Substitutions in a nanobody designed against CyaY

The target is the iron-sulfur cluster assembly protein CyaY from Gammaproteobacteria.

Target sequence: MSLSNSQFHDLVDTTQINLEDIIDNSDVDIDIENSAGILTLTFENQHQLILSRQEPLKQLWLADRTGGFHFDYDSSQTAWYCAGTEQTLGQMLSDILLAHTQHNFDLSSL

Starting nanobody, numbered sequentially along the chain: QVQLQESGGGLVQAGGSLRLSCAASGNSFSIRHVGWYRQAPGKEREFVAAIYSEDITDYADSVKGRFTISRDNAKNTVYLQMNSLKPEDTAVYYCASLTNDYWGQGTQVTVSS

Computed backbone of the complex, before any changes:
Amino acid sequence: MSLSNSQFHDLVDTTQINLEDIIDNSDVDIDIENSAGILTLTFENQHQLILSRQEPLKQLWLADRTGGFHFDYDSSQTAWYCAGTEQTLGQMLSDILLAHTQHNFDLSSL
Amino acid sequence: QVQLQESGGGLVQAGGSLRLSCAASGNSFSIRHVGWYRQAPGKEREFVAAIYSEDITDYADSVKGRFTISRDNAKNTVYLQMNSLKPEDTAVYYCASLTNDYWGQGTQVTVSS
């Protein structure tokens, strides 16, 4: 069953809000901007991590200056999943944020 | 099946300008996330600039204010406008599709003093 446009945006919005809440409740200094449905994280060294949406593909895209990943929503896991890495968004973001901040985030809720 | 082709490199005097092009074959998603990288002889490849979804851009500190990355979706092409060039900008410049992990063959930029 494919996602409607409305369902897709609701899932992405929920994912972005949950991520923002986890980061905002941490002691880690990460600048967050959510504009036009795109979430941009800026770290202390001014590097950015972008979480954007691709409605025609029903995908979440995660990118920075080292590369990018595409996630499809997997309803059986209730998570965004990257087939290329065989990991969820939460698993990959935990690793990425650890590398940028030296802080272990619990992102299992994403 | 994505192929990337860089063009626009050459020899230019310091203070001059060049515009590099990165033309992609395939669908329009092939240029959604594109990065420019450069490699000088004896050095590691380094990040120069990137353009992401919705024209969000990122620049290395060494080029910020001098280089501008842009995209023309109709031509399936990403550009790197390089102004105020310095001898230290001399390198082979590569574009890469970060979506598909494809790289171009590179284009030489030589900035003479």

All structures and changes in binding described here are computed predictions, not experimental observations.

The first variant gives the nanobody isoleucine in place of Phe29, tryptophan in place of Tyr52, serine in place of Asp58 and glutamine in place of Leu98. It is predicted to diminish binding greatly. In the parent, here the starting design, Phe29 rests against target Leu57 and Trp61, and Leu98 against target Gly67. Tyr52 hydrogen-bonds to the backbone of target Asp64 and Arg65, while Asp58 forms a salt bridge with that arginine. The variant has no reliable pose, and no single substitution can be blamed.

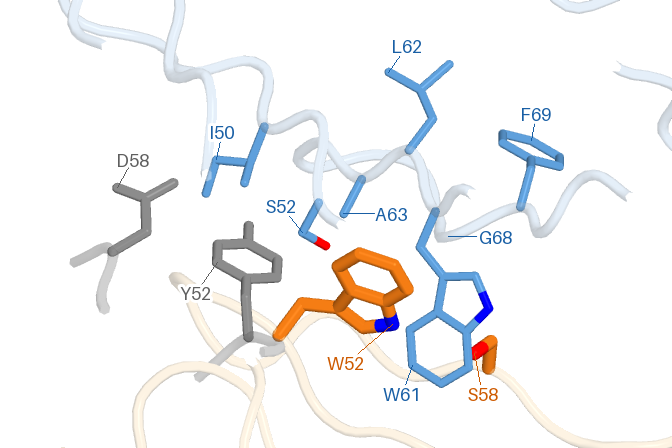
Tryptophan at 52 and serine at 58 with target Ile50, Trp61 and Ala63, showing old side chains in gray, new ones in orange and target residues in blue. Only one of the repeated predictions is pictured each time, with dashes for its possible hydrogen bonds; the text counts only contacts that most of the models share.

With alanine in place of Asp58 in CDR2, the modelled interaction gets much weaker. A methyl group cannot pair with the positive charge of target Arg65, and no convincing complex emerges. Since nothing else changes, the salt bridge appears to be an anchor.

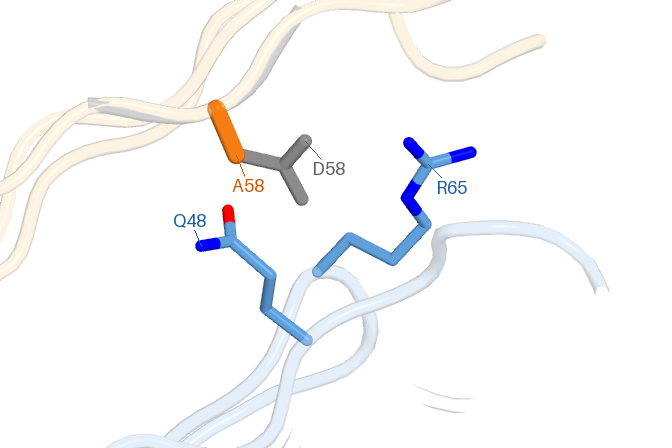
Alanine at 58, overlaid on the parent's pose, with target Gln48 and Arg65.

A variant with leucine in place of Tyr52, proline in place of Asp58 and leucine in place of Tyr59 comes out behind in the prediction. The nanobody sits differently, with Leu52 against target Ile50 and Ser52, Pro58 against target Trp61, and Leu59 making no lasting contact. All three positions formerly bonded to target Arg65, and the new nonpolar contacts apparently fail to compensate.

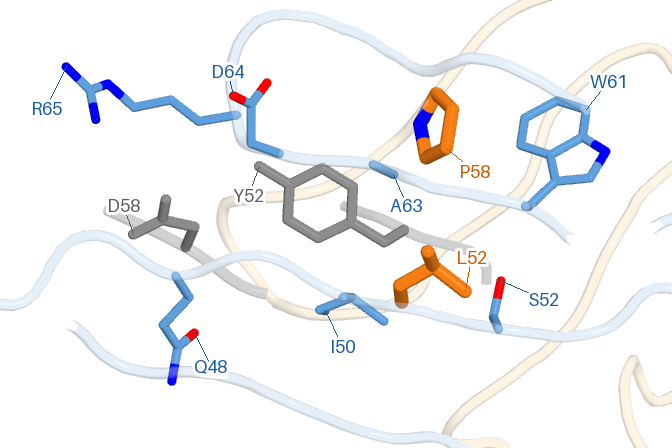
Leucine at 52 and proline at 58 with target Ile50, Ser52, Trp61 and Arg65.

Methionine in place of both Ser53 and Ile56, with tyrosine in place of Asp58, is expected to hurt badly. The parent's Ser53 hydrogen-bonds to target Ser52 and Gln54, and its Ile56 lies against target Ile38 and Ile50. The variant cannot be placed with confidence. Losing the charge at 58 could suffice to explain this, so little is learned about the methionines.

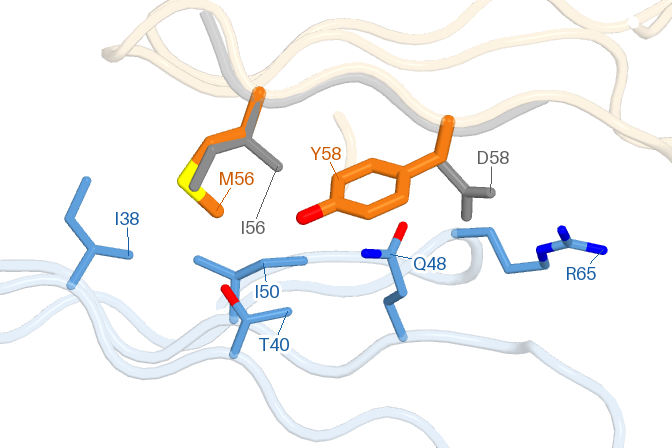
Methionine at 56 and tyrosine at 58, overlaid on the parent's pose, with target Ile38, Ile50 and Arg65.

The modelled interface deteriorates sharply with phenylalanine in place of both His33 and Tyr52 and proline in place of Leu98. In the parent, His33 touches target Trp61 and Ala63; the variant's pose is uncertain. Phenylalanine at 52 lacks a hydroxyl to offer the target backbone, and proline may distort CDR3 beside target Gly67, but these effects cannot be separated.

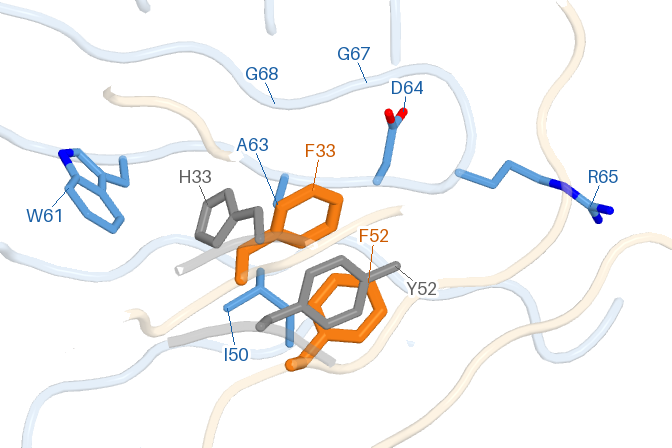
Phenylalanine at 33 and 52 with target Ile50, Trp61, Ala63 and Arg65.

Valine in place of Arg32 in CDR1 is predicted to boost binding. Both residues contact target Trp61, and the nanobody's Ser53 loses its hydrogen bond to target Gln54, so the contacts alone do not explain the gain. An uncharged side chain may suit this spot better than a flexible, charged one. This variant becomes the parent.

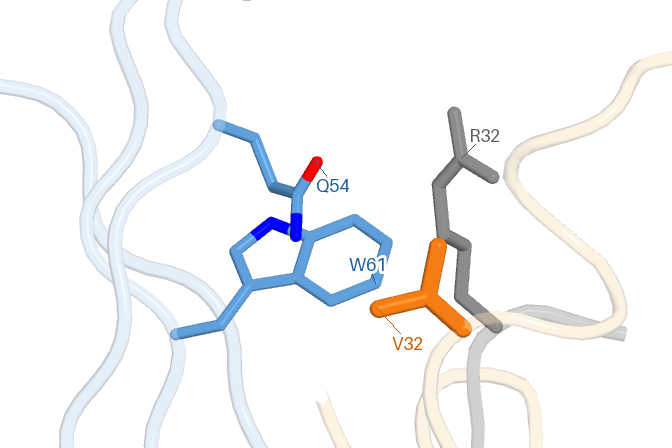
Valine at 32 with target Gln54 and Trp61.

With leucine in place of Tyr52 as the only substitution, the design falls far behind in the prediction. Leucine merely grazes target Ile50 and Ala63 and loses the hydrogen bond to the Arg65 backbone. The pose shifts, separating the nanobody's Phe29 from target Pro56 and its His33 from target Ser52 and Ala63. Tyrosine's ring and hydroxyl thus seem to help position CDR1 as well.

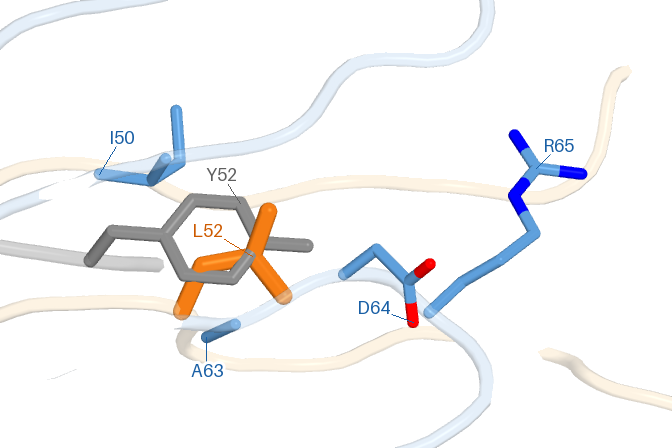
Leucine at 52 with target Ile50, Ala63, Asp64 and Arg65.

Histidine in place of Ser53 leaves predicted binding about the same. The hydrogen bond to target Ser52 gives way to close contact with that residue and Ile38, while the nanobody's His33 loses touch with target Trp61. Gains and losses may cancel, and the parent is retained.

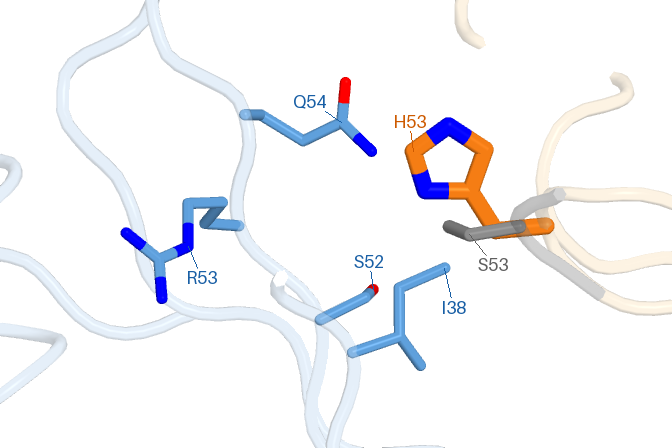
Histidine at 53 with target Ile38, Ser52 and Gln54.

The modelled interaction gets stronger with glutamate in place of Phe29, phenylalanine in place of His33 and methionine in place of Thr99. Glu29 only brushes target Pro56, Leu57 and Trp61, where phenylalanine sat snugly. Phe33 gives up a hydrogen bond to target Ser52 but lies against it, Trp61 and Ala63. In CDR3, Met99 extends threonine's contact with target Trp61 to Gly68, Phe69 and His70. Broader nonpolar coverage plausibly outweighs the losses, although no substitution is tested alone. All three are carried forward.

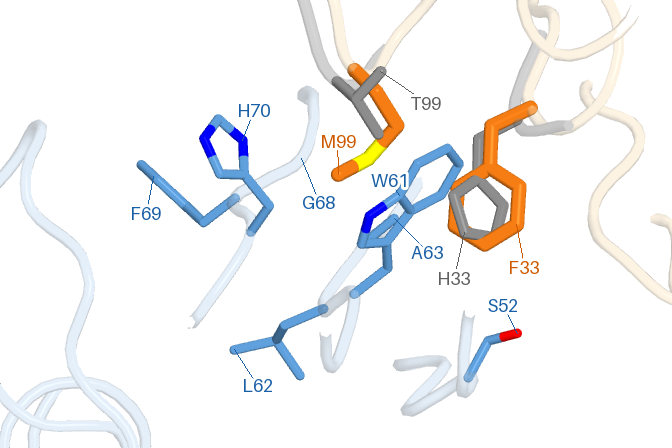
Methionine at 99 and phenylalanine at 33 with target Trp61, Ala63, Phe69 and His70.

Leucine in place of Val32 makes no appreciable difference to the prediction. It meets target Trp61 as valine does, and its extra carbon finds no new partner. Valine stays.

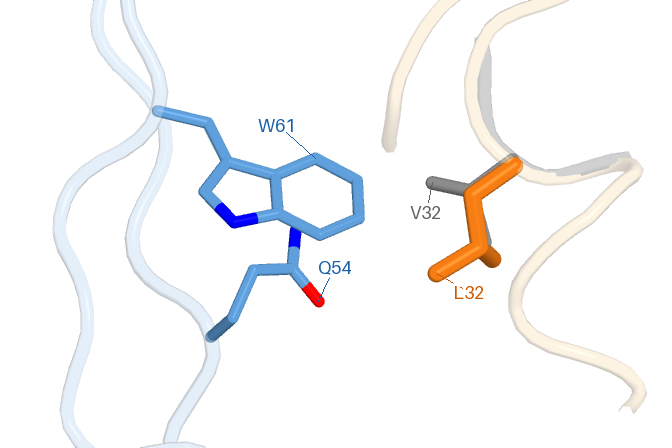
Leucine at 32 with target Gln54 and Trp61.

Combining leucine in place of Glu29, glutamine in place of Asp58 and isoleucine in place of Met99 is predicted to diminish binding severely. No dependable pose is found. Glutamine can form hydrogen bonds but cannot supply a charge for target Arg65, which is the likeliest cause. The shorter, branched isoleucine might also lose methionine's reach toward target Phe69 and His70.

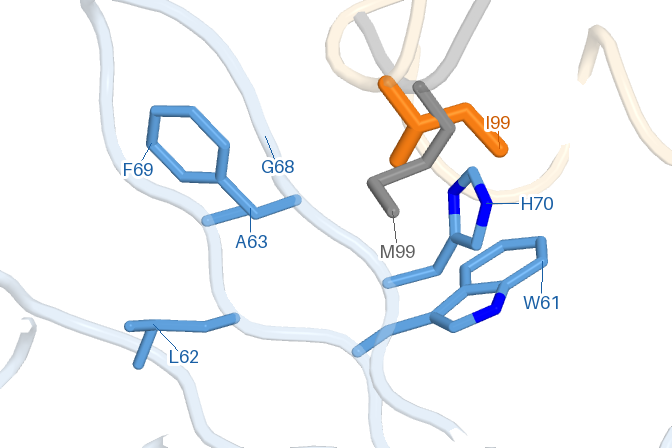
Isoleucine at 99, overlaid on the parent's pose, with target Trp61, Phe69 and His70.

Asparagine in place of Phe33, isoleucine in place of Tyr52 and proline in place of Asp58 together make the modelled interaction far weaker. The variant has no well-defined position on the target. It removes the ring beside target Trp61, the tyrosine's backbone hydrogen bonds and the salt bridge at once; changes at 52 and 58 have each been costly alone.

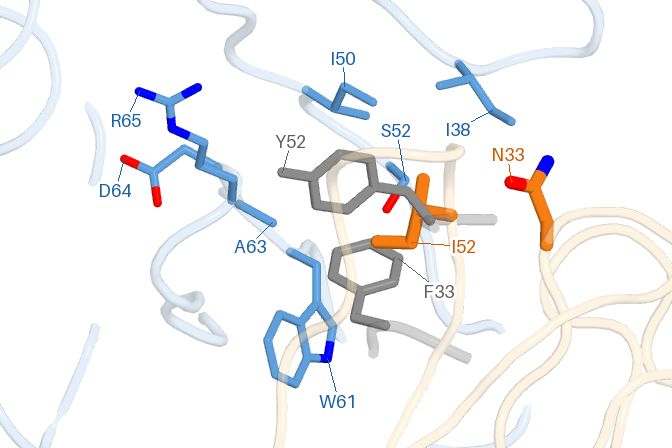
Isoleucine at 52 and asparagine at 33 with target Ile50, Trp61, Ala63 and Arg65.

Another variant has arginine in place of Tyr52, aspartate in place of Ser53, glutamine in place of Glu54 and lysine in place of Tyr59. The modelled interface deteriorates greatly, leaving no trustworthy pose. The parent's Glu54 lies by target Ala36 and Ile38, and its Tyr52 covers target Ile50 and Ala63. New charges near this nonpolar surface and target Arg65 may be unfavorable, though losing Tyr52 could be enough.

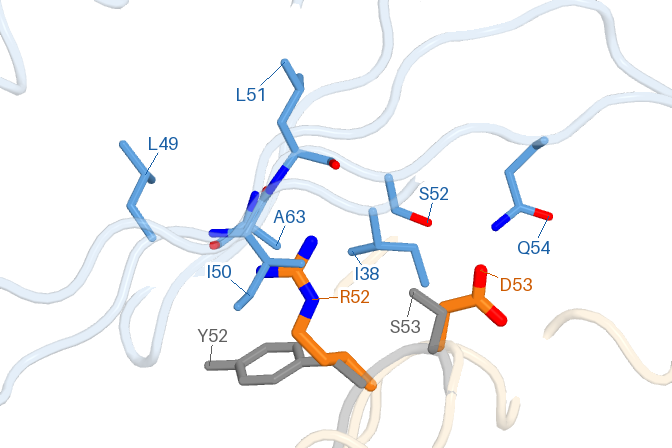
Arginine at 52 and aspartate at 53, overlaid on the parent's pose, with target Ile38, Ile50 and Ser52.

Aspartate in place of Glu29, alanine in place of Ser53, leucine in place of Glu54 and glutamine in place of Tyr59 are together expected to hurt. Asp29 loses glutamate's faint contacts, Ala53 cannot keep the hydrogen bond to target Ser52, and Leu54 touches target Ile38 but no longer Ala36. Gln59 preserves the bond to target Arg65, which uses the nanobody's backbone. Several small losses probably add up.

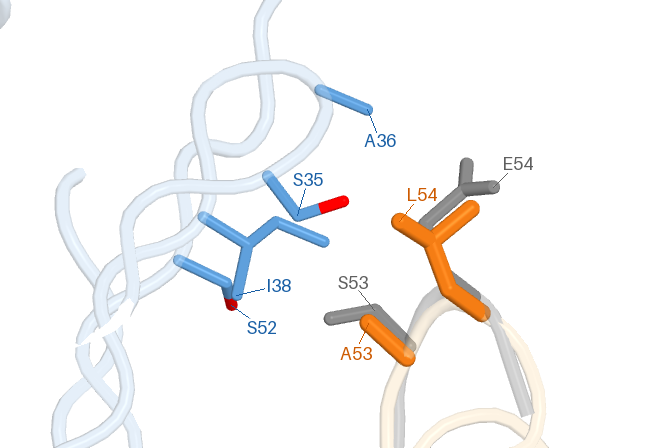
Leucine at 54 and alanine at 53 with target Ala36, Ile38 and Ser52.

A variant with alanine in place of Ser30, tyrosine in place of Val32, phenylalanine in place of Tyr59 and isoleucine in place of Leu98 comes out ahead in the prediction. Position 30 makes no steady contact before or after. Tyr32 still meets target Trp61, Phe59 keeps its backbone bond to target Arg65, and Ile98 retains both the contact with target Gly67 and a backbone-to-backbone hydrogen bond with Gly68. Elsewhere, Phe33 gains target Ile50 while Tyr52 loses target Ala63. An aromatic partner may suit Trp61, but such similar contacts leave the cause unsettled. This variant becomes the parent.

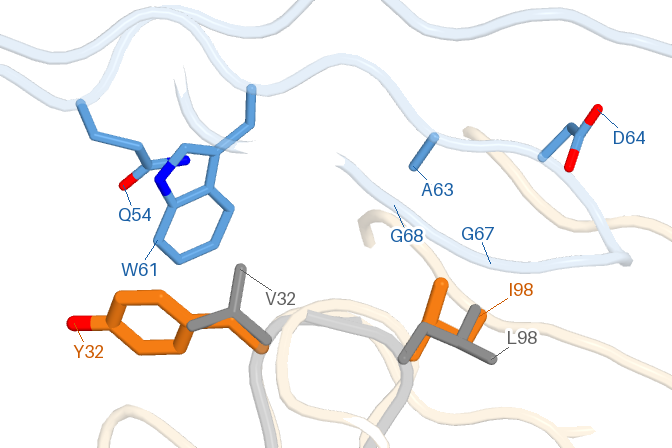
Isoleucine at 98 and tyrosine at 32 with target Trp61, Gly67 and Gly68.

Glycine in place of Asp58 is expected to hurt greatly. Nothing remains to form the salt bridge with target Arg65, and the pose becomes unreliable. The improvements elsewhere apparently cannot make up for this ion pair, so the parent is kept.

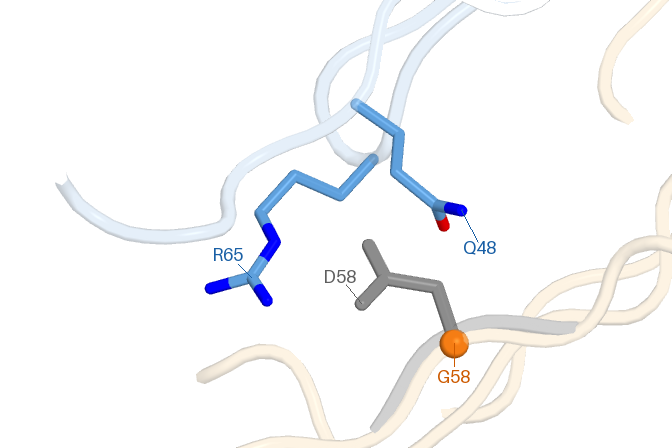
Glycine at 58, overlaid on the parent's pose, with target Gln48 and Arg65.

The best design carries Glu29, Ala30, Tyr32, Phe33, Phe59, Ile98 and Met99. It is predicted to bind far better than the starting nanobody, with a confidently modelled interface.

Final sequence: QVQLQESGGGLVQAGGSLRLSCAASGNSEAIYFVGWYRQAPGKEREFVAAIYSEDITDFADSVKGRFTISRDNAKNTVYLQMNSLKPEDTAVYYCASIMNDYWGQGTQVTVSS

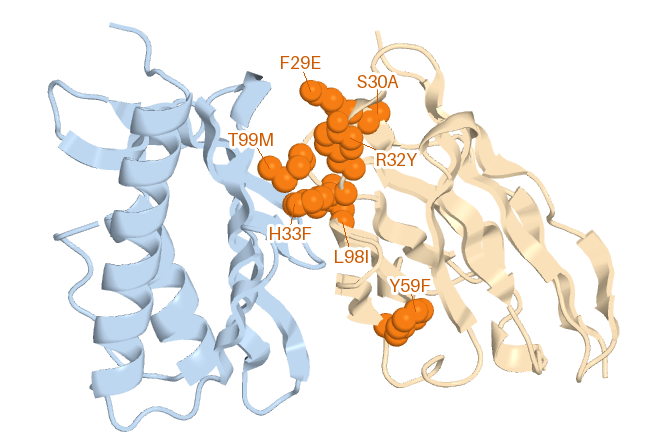
The whole final complex, with the target in pale blue, the nanobody in pale orange and side chains that differ from the start as orange spheres.

Against CyaY, the predictions favor a binder that surrounds target Arg65. Nanobody Asp58 supplies the negative charge, and Tyr52 bonds to the backbone of target Asp64 and Arg65 while covering Ile50. Framework Tyr37 and Phe47 also engage the arginine, although neither is varied here. Position 59 bonds to it through the main chain and accepts phenylalanine.

On the neighboring strands, the predictions favor uncharged, largely nonpolar side chains around target Trp61: valine, leucine or tyrosine at nanobody position 32, phenylalanine at 33, and a long methionine at 99 that reaches target His70. Nanobody Ile56 covers target Ile38, and Ile98 lies along target Gly67 and Gly68. Support for Tyr32, Phe33, Ile98 and Met99 comes only from combined substitutions. The clearest things to avoid are removing the charge at 58 and replacing the tyrosine at 52, since every variant that does either comes out behind in the prediction.